An aspartate on a loop stood out at this site, met by the heavy and light chains of the starting antibody alike. It belonged to the target, an (S)-ureidoglycine aminohydrolase cupin domain-containing protein from Rhodococcus, and the binder was an antibody Fv. All structures here were computed, and each change in binding reflects a model's assessment of the interface rather than a measurement.

Target sequence: MTGPAAGVVAWESGPHIEARTADLDYHRLPDEQVIGDSVPMVGERVLGDFAGVTVGVWEIEPSVSSDVEIDEVFVVLSGDATVQFDDGTPDLELGPGSVVHVRSGQKTRWIVRDTLRKIFIAAPAT

Starting VH and VL: VH: EVQLQESGTELVKPGASVKISCKASGYFLTRDYMHWVKQRPEQGLEWIGYIRPGNGVTKYNEKFKVKATLTADQSSSTAYMQLNSLTSEDSAVYFCKRDRDLFIKFDYWGQGTTLTVSS VL: DIELTQSPSSLSASLGGKVTITCKASQDIYGLLGWYQHKPGKGPRLLIHYASRLQPGIPSRFRGSGSGRDYSFSISNLEGGDIATYYCLQAFSGRTFGGGTKLEIK

Co-folded model of the target and the binder:
């Protein structure tokens, strides 16, 4: 999962944004993360920095992908996915309202069945 | 609401080629996968391949990669399958099938095109 | 190409009974497997997607389960309308149909 850009990002629209429908900036998932045939688009938008962490919105199209996680809490807004872990952590079933803490260095596989949109709260890089 | 309309029944001679069409209506093809499936009563269902109409990327079942050629025309929202060097083994019903991305959650089928190869 | 080994190739069962069909993939397909019902003269009908998810309008007496390489499908409380051939389909890389299971109800 991709973390936010470095540096301080001020909140541009006052105290509120509608995360469920916010416009995002999209890119292709890097080929090395893709498992199987489907190369998804990933959307990301940094909302701002708060108390030393970066807050943003992220989404990914249906796909199977791998990642090495950063230290992050996320809240799922919509979608349907399974996250598998290489470290013996049991599979997580994600849907709206799921709150998850993933730790830096965890190796994961994401099986996204419906476009997954989440708020992320990411710690600074070590 | 999304419908797939295939070309009609074909009667053709051995050695000829045929091109079967599948027209989609009311939907964006750039995010769709158009599949083709062969049905013979005693041999079941066989996947032939897909095309992504938005970028032209294809993938074939190895059994069919010489027999079939998949193309698409975005301006007419139509996918095509050409079958070459026809033999009696190619007599079958051919379905086009649409899903979104590579997952089978959305399952829309054409009505089927019956191909008969005979002298 | 990913192979699917579907078992058994045919079944005979009684009205009101239960049948189970299995599908084994040649590699991990990450739950990207569907179950189809196919009756003569009709197009295939998707019953279950993503291994265990019922399509809209499909009764809960149809069930699917499994992960990795190993998948299972069952029909409970069999009805005459269930006479058909059933297929698994993997959707991870290209598509592959299982060999099919003809169901008859005696």
């Amino acid at each position: 999962m991709t973390g936010p850009a470095a540096g301080v990002v001020a909140w541009e629209s006052g105290p509120h944004i509608e995360a469920r429908t916010a416009d995002l900036d999209y890119h292709r998932l890097p080929d090395e993360q893709v498992i199987g045939d489907s190369v998804p688009m990933v959307g990301e938008r940094v909302l701002g920095d708060f108390a030393g962490v970066t807050v943003g919105v992220w989404e990914i199209e249906p796909s199977v992908s791998s990642d090495v996680e950063i230290d992050e809490v996320f809240v799922v807004l919509s979608g349907d996915a399974t996250v598998q872990f290489d470290d013996g952590t049991p599979d997580l079933e994600l849907g709206p309202g799921s709150v998850v803490h993933v730790r830096s260095g965890q190796k994961t596989r994401w099986i996204v069945r419906d476009t997954l949109r989440k708020i992320f709260i990411a710690a600074p890089a070590t | 609401e999304v419908q797939l309309q295939e070309s009609g029944t074909e009667l053709v001679k051995p050695g000829a080629s045929v091109k079967i069409s599948c027209k989609a209506s009311g939907y964006f093809l750039t995010r769709d996968y158009m599949h083709w499936v062969k049905q013979r009563p005693e041999q079941g269902l066989e996947w032939i391949g897909y095309i992504r109409p938005g970028n032209g990327v294809t993938k074939y079942n190895e059994k069919f990669k010489v027999k079939a050629t998949l193309t698409a025309d975005q301006s007419s929202s139509t996918a095509y399958m050409q079958l070459n060097s026809l033999t009696s083994e190619d007599s079958a019903v051919y379905f086009c099938k649409r899903d979104r991305d590579l997952f089978i959650k959305f399952d829309y089928w054409g009505q089927g095109t019956t191909l008969t190869v005979s002298s | 190409d990913i192979e699917l080994t579907q078992s058994p190739s045919s079944l005979s069962a009684s009205l009101g009974g239960k049948v189970t069909i299995t599908c084994k993939a040649s590699q991990d397909i990450y739950g990207l497997l569907g179950w189809y019902q196919h009756k003569p003269g009709k197009g295939p009908r998707l019953l279950i997607h993503y291994a265990s998810r019922l399509q809209p309008g499909i009764p809960s007496r149809f069930r699917g389960s499994g992960s990795g390489r190993d998948y299972s499908f069952s029909i409970s409380n069999l009805e005459g309308g269930d006479i058909a051939t059933y297929y698994c389909l993997q959707a991870f890389s290209g598509r592959t149909f299982g060999g099919g299971t003809k169901l008859e109800i005696k």

Numbering is sequential along each chain. Binder residues carry a VH or VL label, and the rest, including that aspartate, Asp37, are the target's. Each round tested a replacement in the parent sequence, the best design up to that point.

## Round 1: VL Ala91

With phenylalanine in place of VL Ala91, in CDR-L3, the binder showed a predicted gain in affinity over the parent sequence. Neither residue touched the target steadily, so the contacts did not explain the gain, though the ring may have filled space within the antibody. The replacement was carried forward.

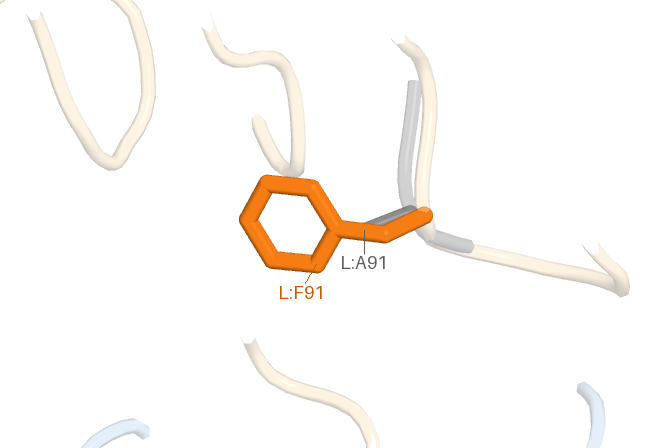
Phenylalanine (orange) in place of VL Ala91 (gray), with no target residue (blue in the close-ups) near enough to draw. Each close-up shows one of several predicted models, with close polar atoms joined by dashes; the text goes by what most predictions agree on, which may be fewer bonds.

## Round 2: VH Ile104

Next to the parent sequence, the variant with threonine in place of VH Ile104 was predicted to bind worse. This CDR-H3 position had no steady target contact either way. Nearby, VH Leu102 gained packing on Ser38 while VH Asp101 lost it on Pro62, hinting that the smaller, polar side chain shifted the loop.

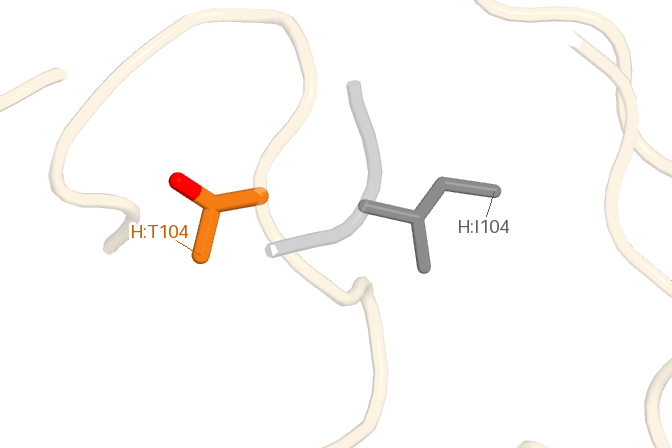
Threonine in place of VH Ile104, with no target residue in drawing range.

## Round 3: VL Tyr50

Predicted affinity with glutamate in place of VL Tyr50 stood far below that of the parent sequence. The CDR-L2 tyrosine had rested against Arg113 and hydrogen-bonded to its backbone. Glutamate might seem a natural partner for arginine, but the model could no longer place the antibody reliably, so any explanation remained tentative.

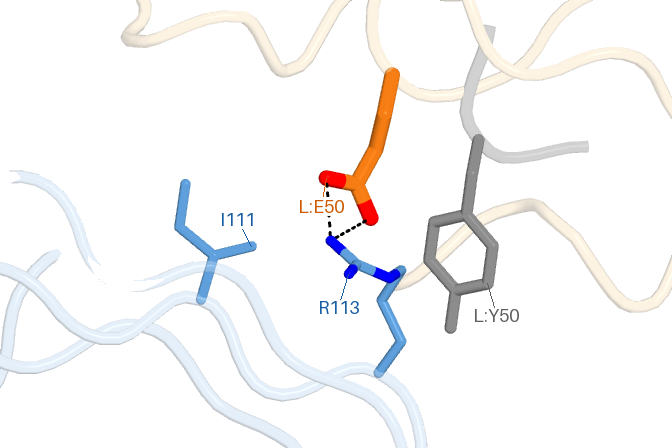
Glutamate in place of VL Tyr50, beside target Ile111 and Arg113.

## Round 4: VH Lys59

Tyrosine in place of VH Lys59 probably left the binder holding the target less tightly, according to the model. The CDR-H2 lysine had lain against Asp37 and formed a salt bridge with it, whereas the neutral tyrosine only grazed it. New packing elsewhere, on Ser38 and Arg109, apparently could not make up for the lost charge pair.

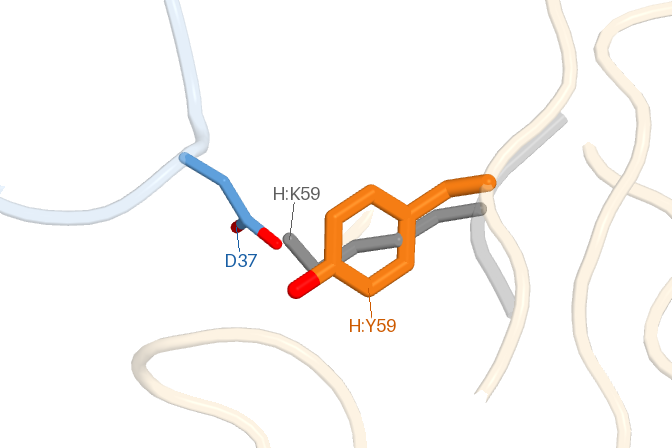
Tyrosine in place of VH Lys59, beside target Asp37.

## Round 5: VH Arg100

Swapped into the parent sequence, leucine in place of VH Arg100 boosted predicted binding. Neither side chain at this CDR-H3 position made lasting contact with the target, but VH Arg31 in CDR-H1 gained hydrogen bonds to Ser38 and the Val39 backbone. Removing a nearby positive charge may have let that arginine settle against the target. The leucine was kept.

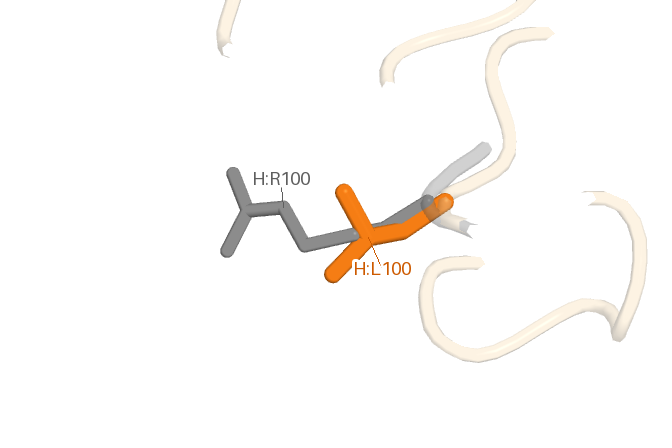
Leucine in place of VH Arg100, with no target residue close enough to show.

## Round 6: VH Phe103

Tyrosine in place of VH Phe103 seemed to diminish predicted affinity. The CDR-H3 phenylalanine had nestled against Pro62, Ser63 and Arg113, and of these tyrosine kept only Pro62. VH Arg31 also lost its new hydrogen bonds. The spot may have been too snug for an added hydroxyl.

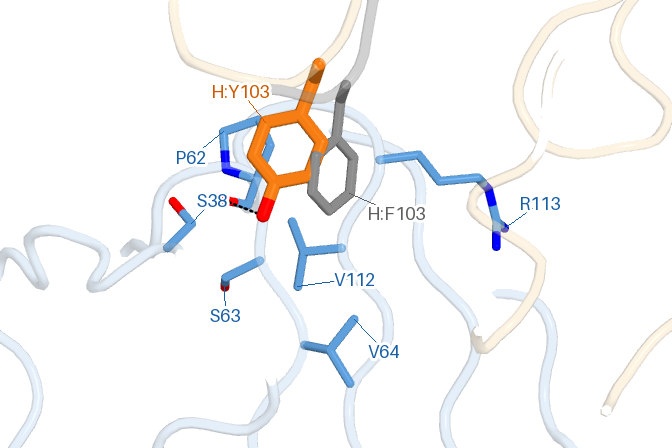
Tyrosine in place of VH Phe103, with target residues including Pro62, Ser63 and Arg113.

## Round 7: VH Leu102

With glutamine in place of VH Leu102, the binder showed a computed loss in affinity. The CDR-H3 leucine had covered Asp37 and Ser38. Glutamine stayed against Ser38 and hydrogen-bonded to it, but let go of Asp37, while VH Arg31 lost its bonds to Ser38 and Val39. The new polar contact appeared to be a poor trade.

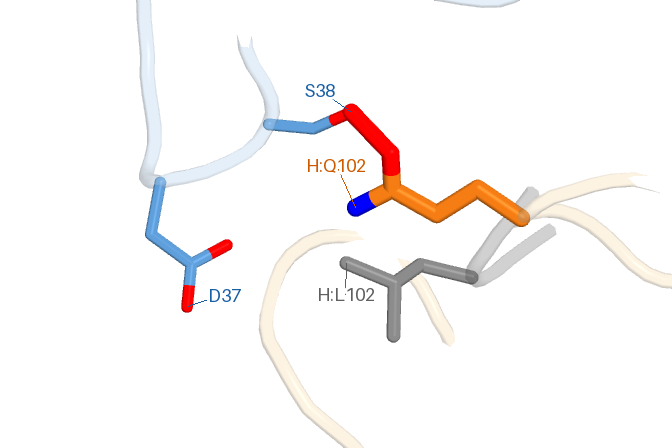
Glutamine in place of VH Leu102, beside target Asp37 and Ser38.

## Round 8: VH Phe103

The variant with tryptophan in place of VH Phe103 was predicted to bind far worse than the parent sequence. The larger ring kept Pro62 and Ser63 but traded Arg113 for Ser38. VH Arg31 lost contacts with Ser38 and Glu61, and VH Lys59 its packing on Asp37. As with tyrosine, extra bulk seemed to unsettle the surrounding interface.

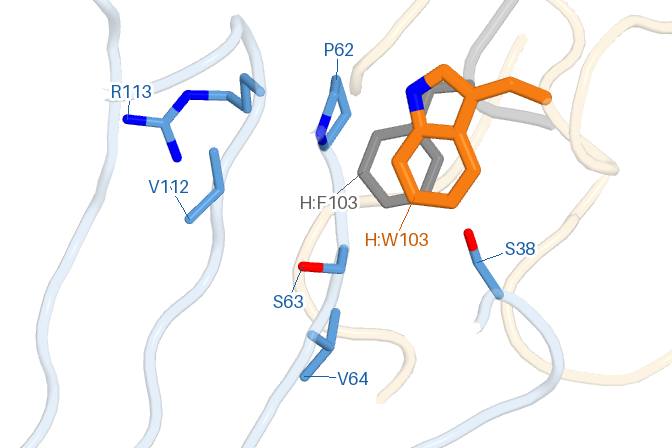
Tryptophan in place of VH Phe103, with target residues including Ser38, Pro62, Ser63 and Arg113.

## Round 9: VH Leu102

Modelled affinity with threonine in place of VH Leu102 fell far below the parent sequence's. Where leucine had spanned Asp37 and Ser38, threonine merely brushed Ser38, probably for lack of reach. The VH Arg31 hydrogen bonds went too, as did one from VH Lys105 to the Arg113 backbone.

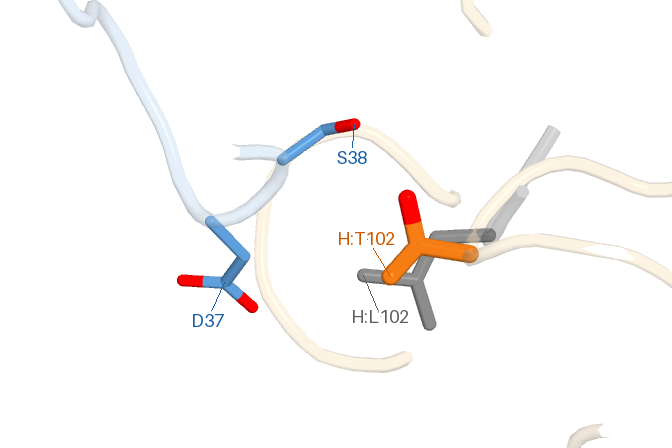
Threonine in place of VH Leu102, near target Asp37 and Ser38.

## Round 10: VL Arg53

Tryptophan in place of VL Arg53 probably loosened binding, the model predicted. The CDR-L2 arginine had formed a salt bridge with Asp80 while sitting close to the like charge of Arg113. Tryptophan lay against both, removing attraction and repulsion together. The salt bridge was apparently worth more than that relief and the new packing.

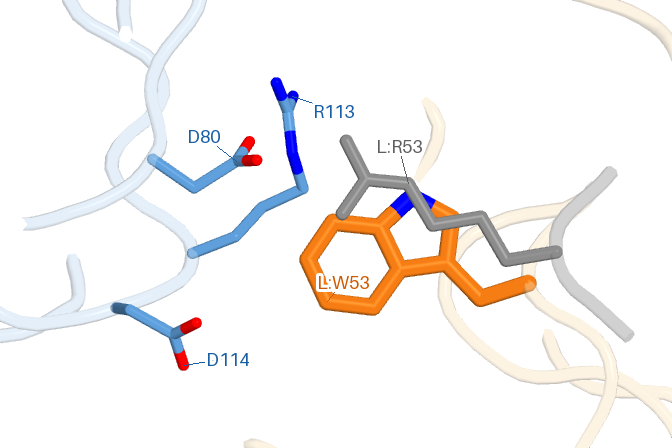
Tryptophan in place of VL Arg53, beside target Asp80, Arg113 and Asp114.

## Round 11: VH Leu102

Introduced into the parent sequence, proline in place of VH Leu102 severely impaired predicted binding. Leucine's packing on Asp37 and Ser38 gave way to glancing contact with Ser38 and Pro62, and VH Arg31 lost contacts with Ser38, Val39 and Glu61. Like threonine, proline was probably too short, and it may also have constrained the backbone.

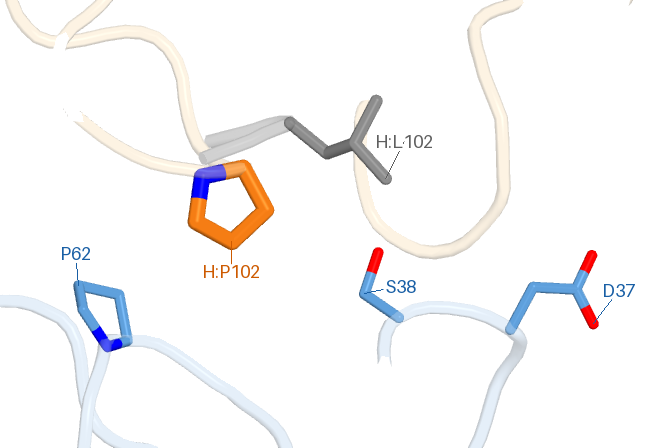
Proline in place of VH Leu102, near target Asp37, Ser38 and Pro62.

## Round 12: VL Gly94

Lysine in place of VL Gly94 appeared to cut predicted affinity sharply. This CDR-L3 position kept its backbone hydrogen bond to Asp37, but the lysine added no salt bridge, and VH Arg31 and VH Lys105 lost hydrogen bonds to the target. Glycine allows backbone shapes that other residues resist, which the loop may have needed.

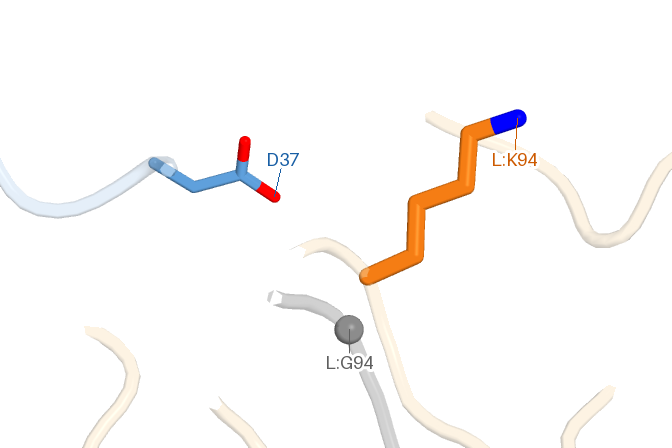
Lysine in place of VL Gly94, beside target Asp37.

## Round 13: VL Tyr50

With glutamine in place of VL Tyr50, the binder showed a large predicted loss in affinity. Tyrosine had supplied packing and a hydrogen bond at Arg113, and without it there was again no trustworthy bound structure. Since neutral glutamine fared as poorly as glutamate, the missing ring and hydroxyl were likelier causes than charge.

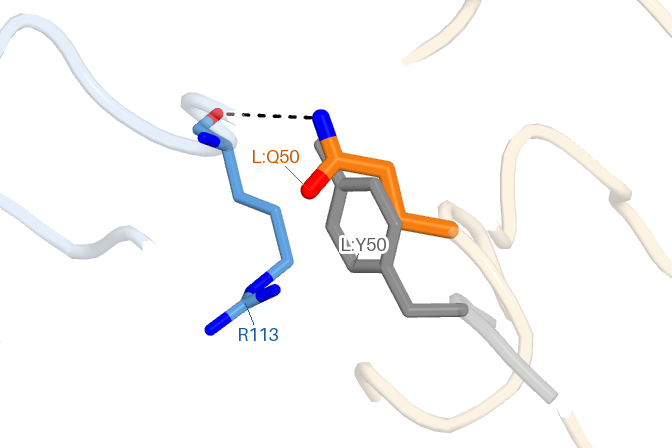
Glutamine in place of VL Tyr50, beside target Arg113.

## Round 14: VH Asp101

Compared with the parent sequence, the variant with leucine in place of VH Asp101 was expected to bind far worse. The CDR-H3 aspartate had leaned on Pro62, whereas leucine leaned on Glu61. VH Arg31 lost contacts with Glu61 and Ser38, and VH Phe103 with Ser63. In the starting design the aspartate had sat near Glu61's like charge, yet it may have helped position its neighbours.

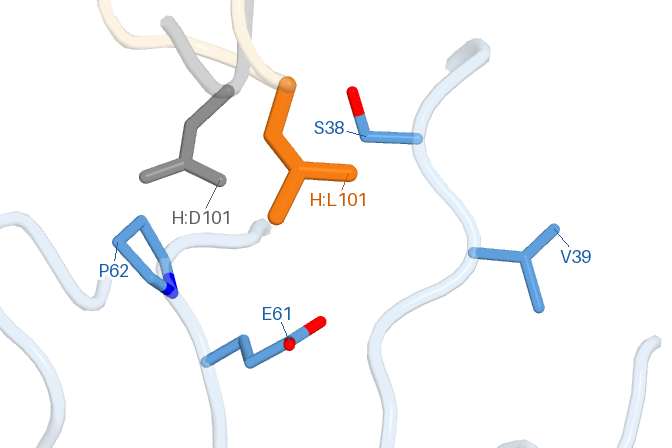
Leucine in place of VH Asp101, with target Ser38, Val39, Glu61 and Pro62.

## Round 15: VL Leu32

Computed affinity with tyrosine in place of VL Leu32 stood far below that of the parent sequence. The CDR-L1 leucine had only skimmed Val64 and Ile111, while tyrosine pressed on Val64 and hydrogen-bonded to the backbones of Ser63 and Val112. However, VH Arg31 lost its hydrogen bonds and VH Lys59 its packing on Asp37. The bulkier residue may have levered VH out of position.

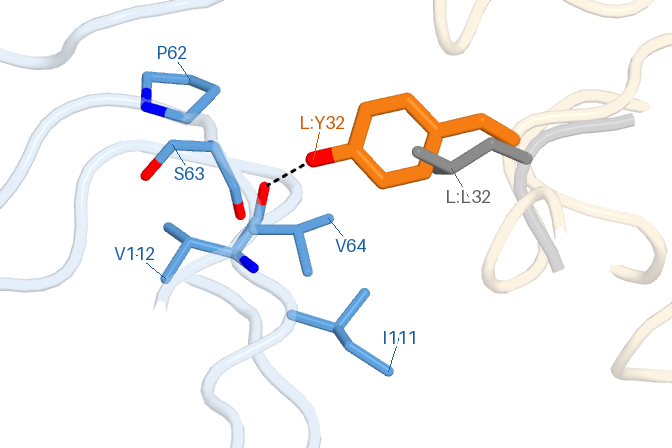
Tyrosine in place of VL Leu32, with target residues including Ser63, Val64, Ile111 and Val112.

## Round 16: VL Phe92

Leucine in place of VL Phe92 probably left the binder holding the target more tightly, by the model's estimate. It preserved this CDR-L3 position's packing on Ile35, Gly36 and Val64 and added a backbone-to-backbone hydrogen bond with Asp37. VH Phe103 also gained packing on Ser38, and VL Leu32 on Val64. A smaller hydrophobic residue may have allowed a closer fit, and it joined the parent sequence.

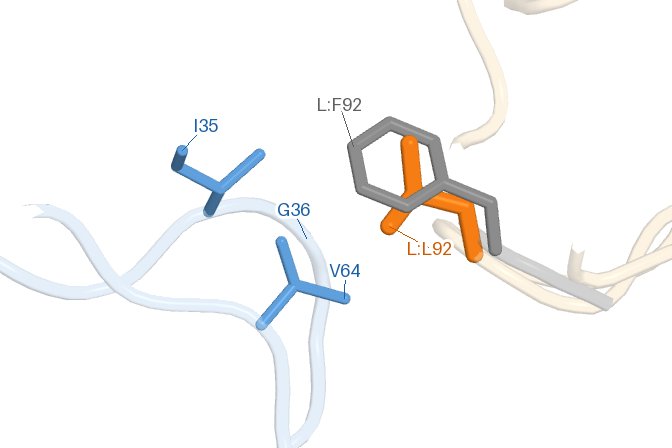
Leucine in place of VL Phe92, beside target Ile35, Gly36 and Val64.

## Round 17: VL Leu92

Swapped into the parent sequence, glutamate in place of VL Leu92 greatly impaired predicted binding. Leucine had covered Ile35, Gly36 and Val64, but the glutamate variant yielded no dependable binding arrangement. A negative charge was plausibly ill suited to a nonpolar patch next to Asp37.

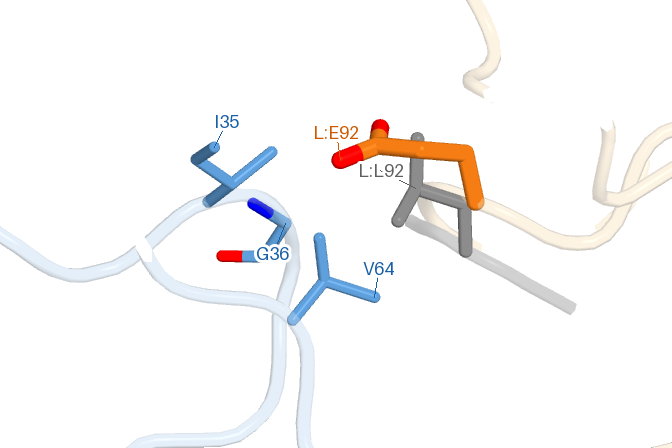
Glutamate in place of VL Leu92, beside target Ile35, Gly36 and Val64.

## The overall best design

The best design came from round 16 and combined phenylalanine in place of VL Ala91, leucine in place of VH Arg100 and leucine in place of VL Phe92. It was predicted to bind far better than the start, with a confidently modelled interface. There, VH Arg31 formed a salt bridge with Glu61, without its earlier hydrogen bonds to Ser38 and Val39.

Final VH and VL: VH: EVQLQESGTELVKPGASVKISCKASGYFLTRDYMHWVKQRPEQGLEWIGYIRPGNGVTKYNEKFKVKATLTADQSSSTAYMQLNSLTSEDSAVYFCKRDLDLFIKFDYWGQGTTLTVSS VL: DIELTQSPSSLSASLGGKVTITCKASQDIYGLLGWYQHKPGKGPRLLIHYASRLQPGIPSRFRGSGSGRDYSFSISNLEGGDIATYYCLQFLSGRTFGGGTKLEIK

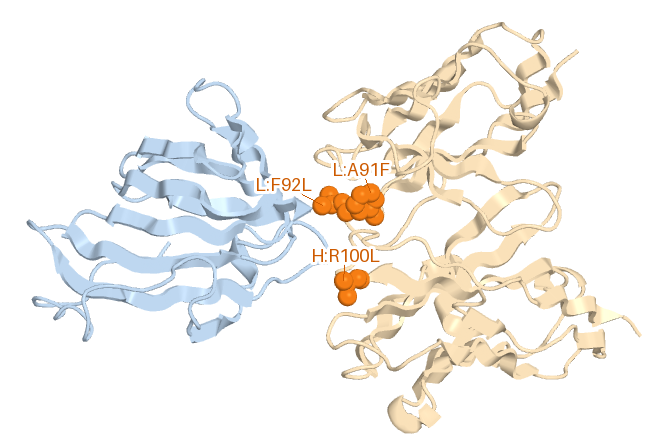
The final complex, with the target pale blue, the binder pale orange and the side chains changed from the start as orange spheres.

## What this target wants

Around Asp37, the predictions favor lysine at VH 59, leucine at VH 102 and glycine at VL 94, with VL Ser93 adding a hydrogen bond. The Ile35 and Val64 patch suits hydrophobic cover, with leucine preferred at VL 92 and VL 32, alongside VL Tyr30. Pro62 and Ser63 suit phenylalanine at VH 103. Around Arg113, the predictions favor tyrosine at VL 50 and an arginine at VL 53 to pair with Asp80, while VH Lys105 pairs with Asp114. Supporting positions matter too, with phenylalanine preferred at VL 91, leucine at VH 100, aspartate at VH 101 and isoleucine at VH 104.

The predictions argue against trading salt bridges for aromatic packing, enlarging VH 103 or VL 32, shortening VH 102, losing the tyrosine at VL 50 or putting an acid at VL 92. Above all, they favor a good fit across both chains over a new local contact that costs others elsewhere.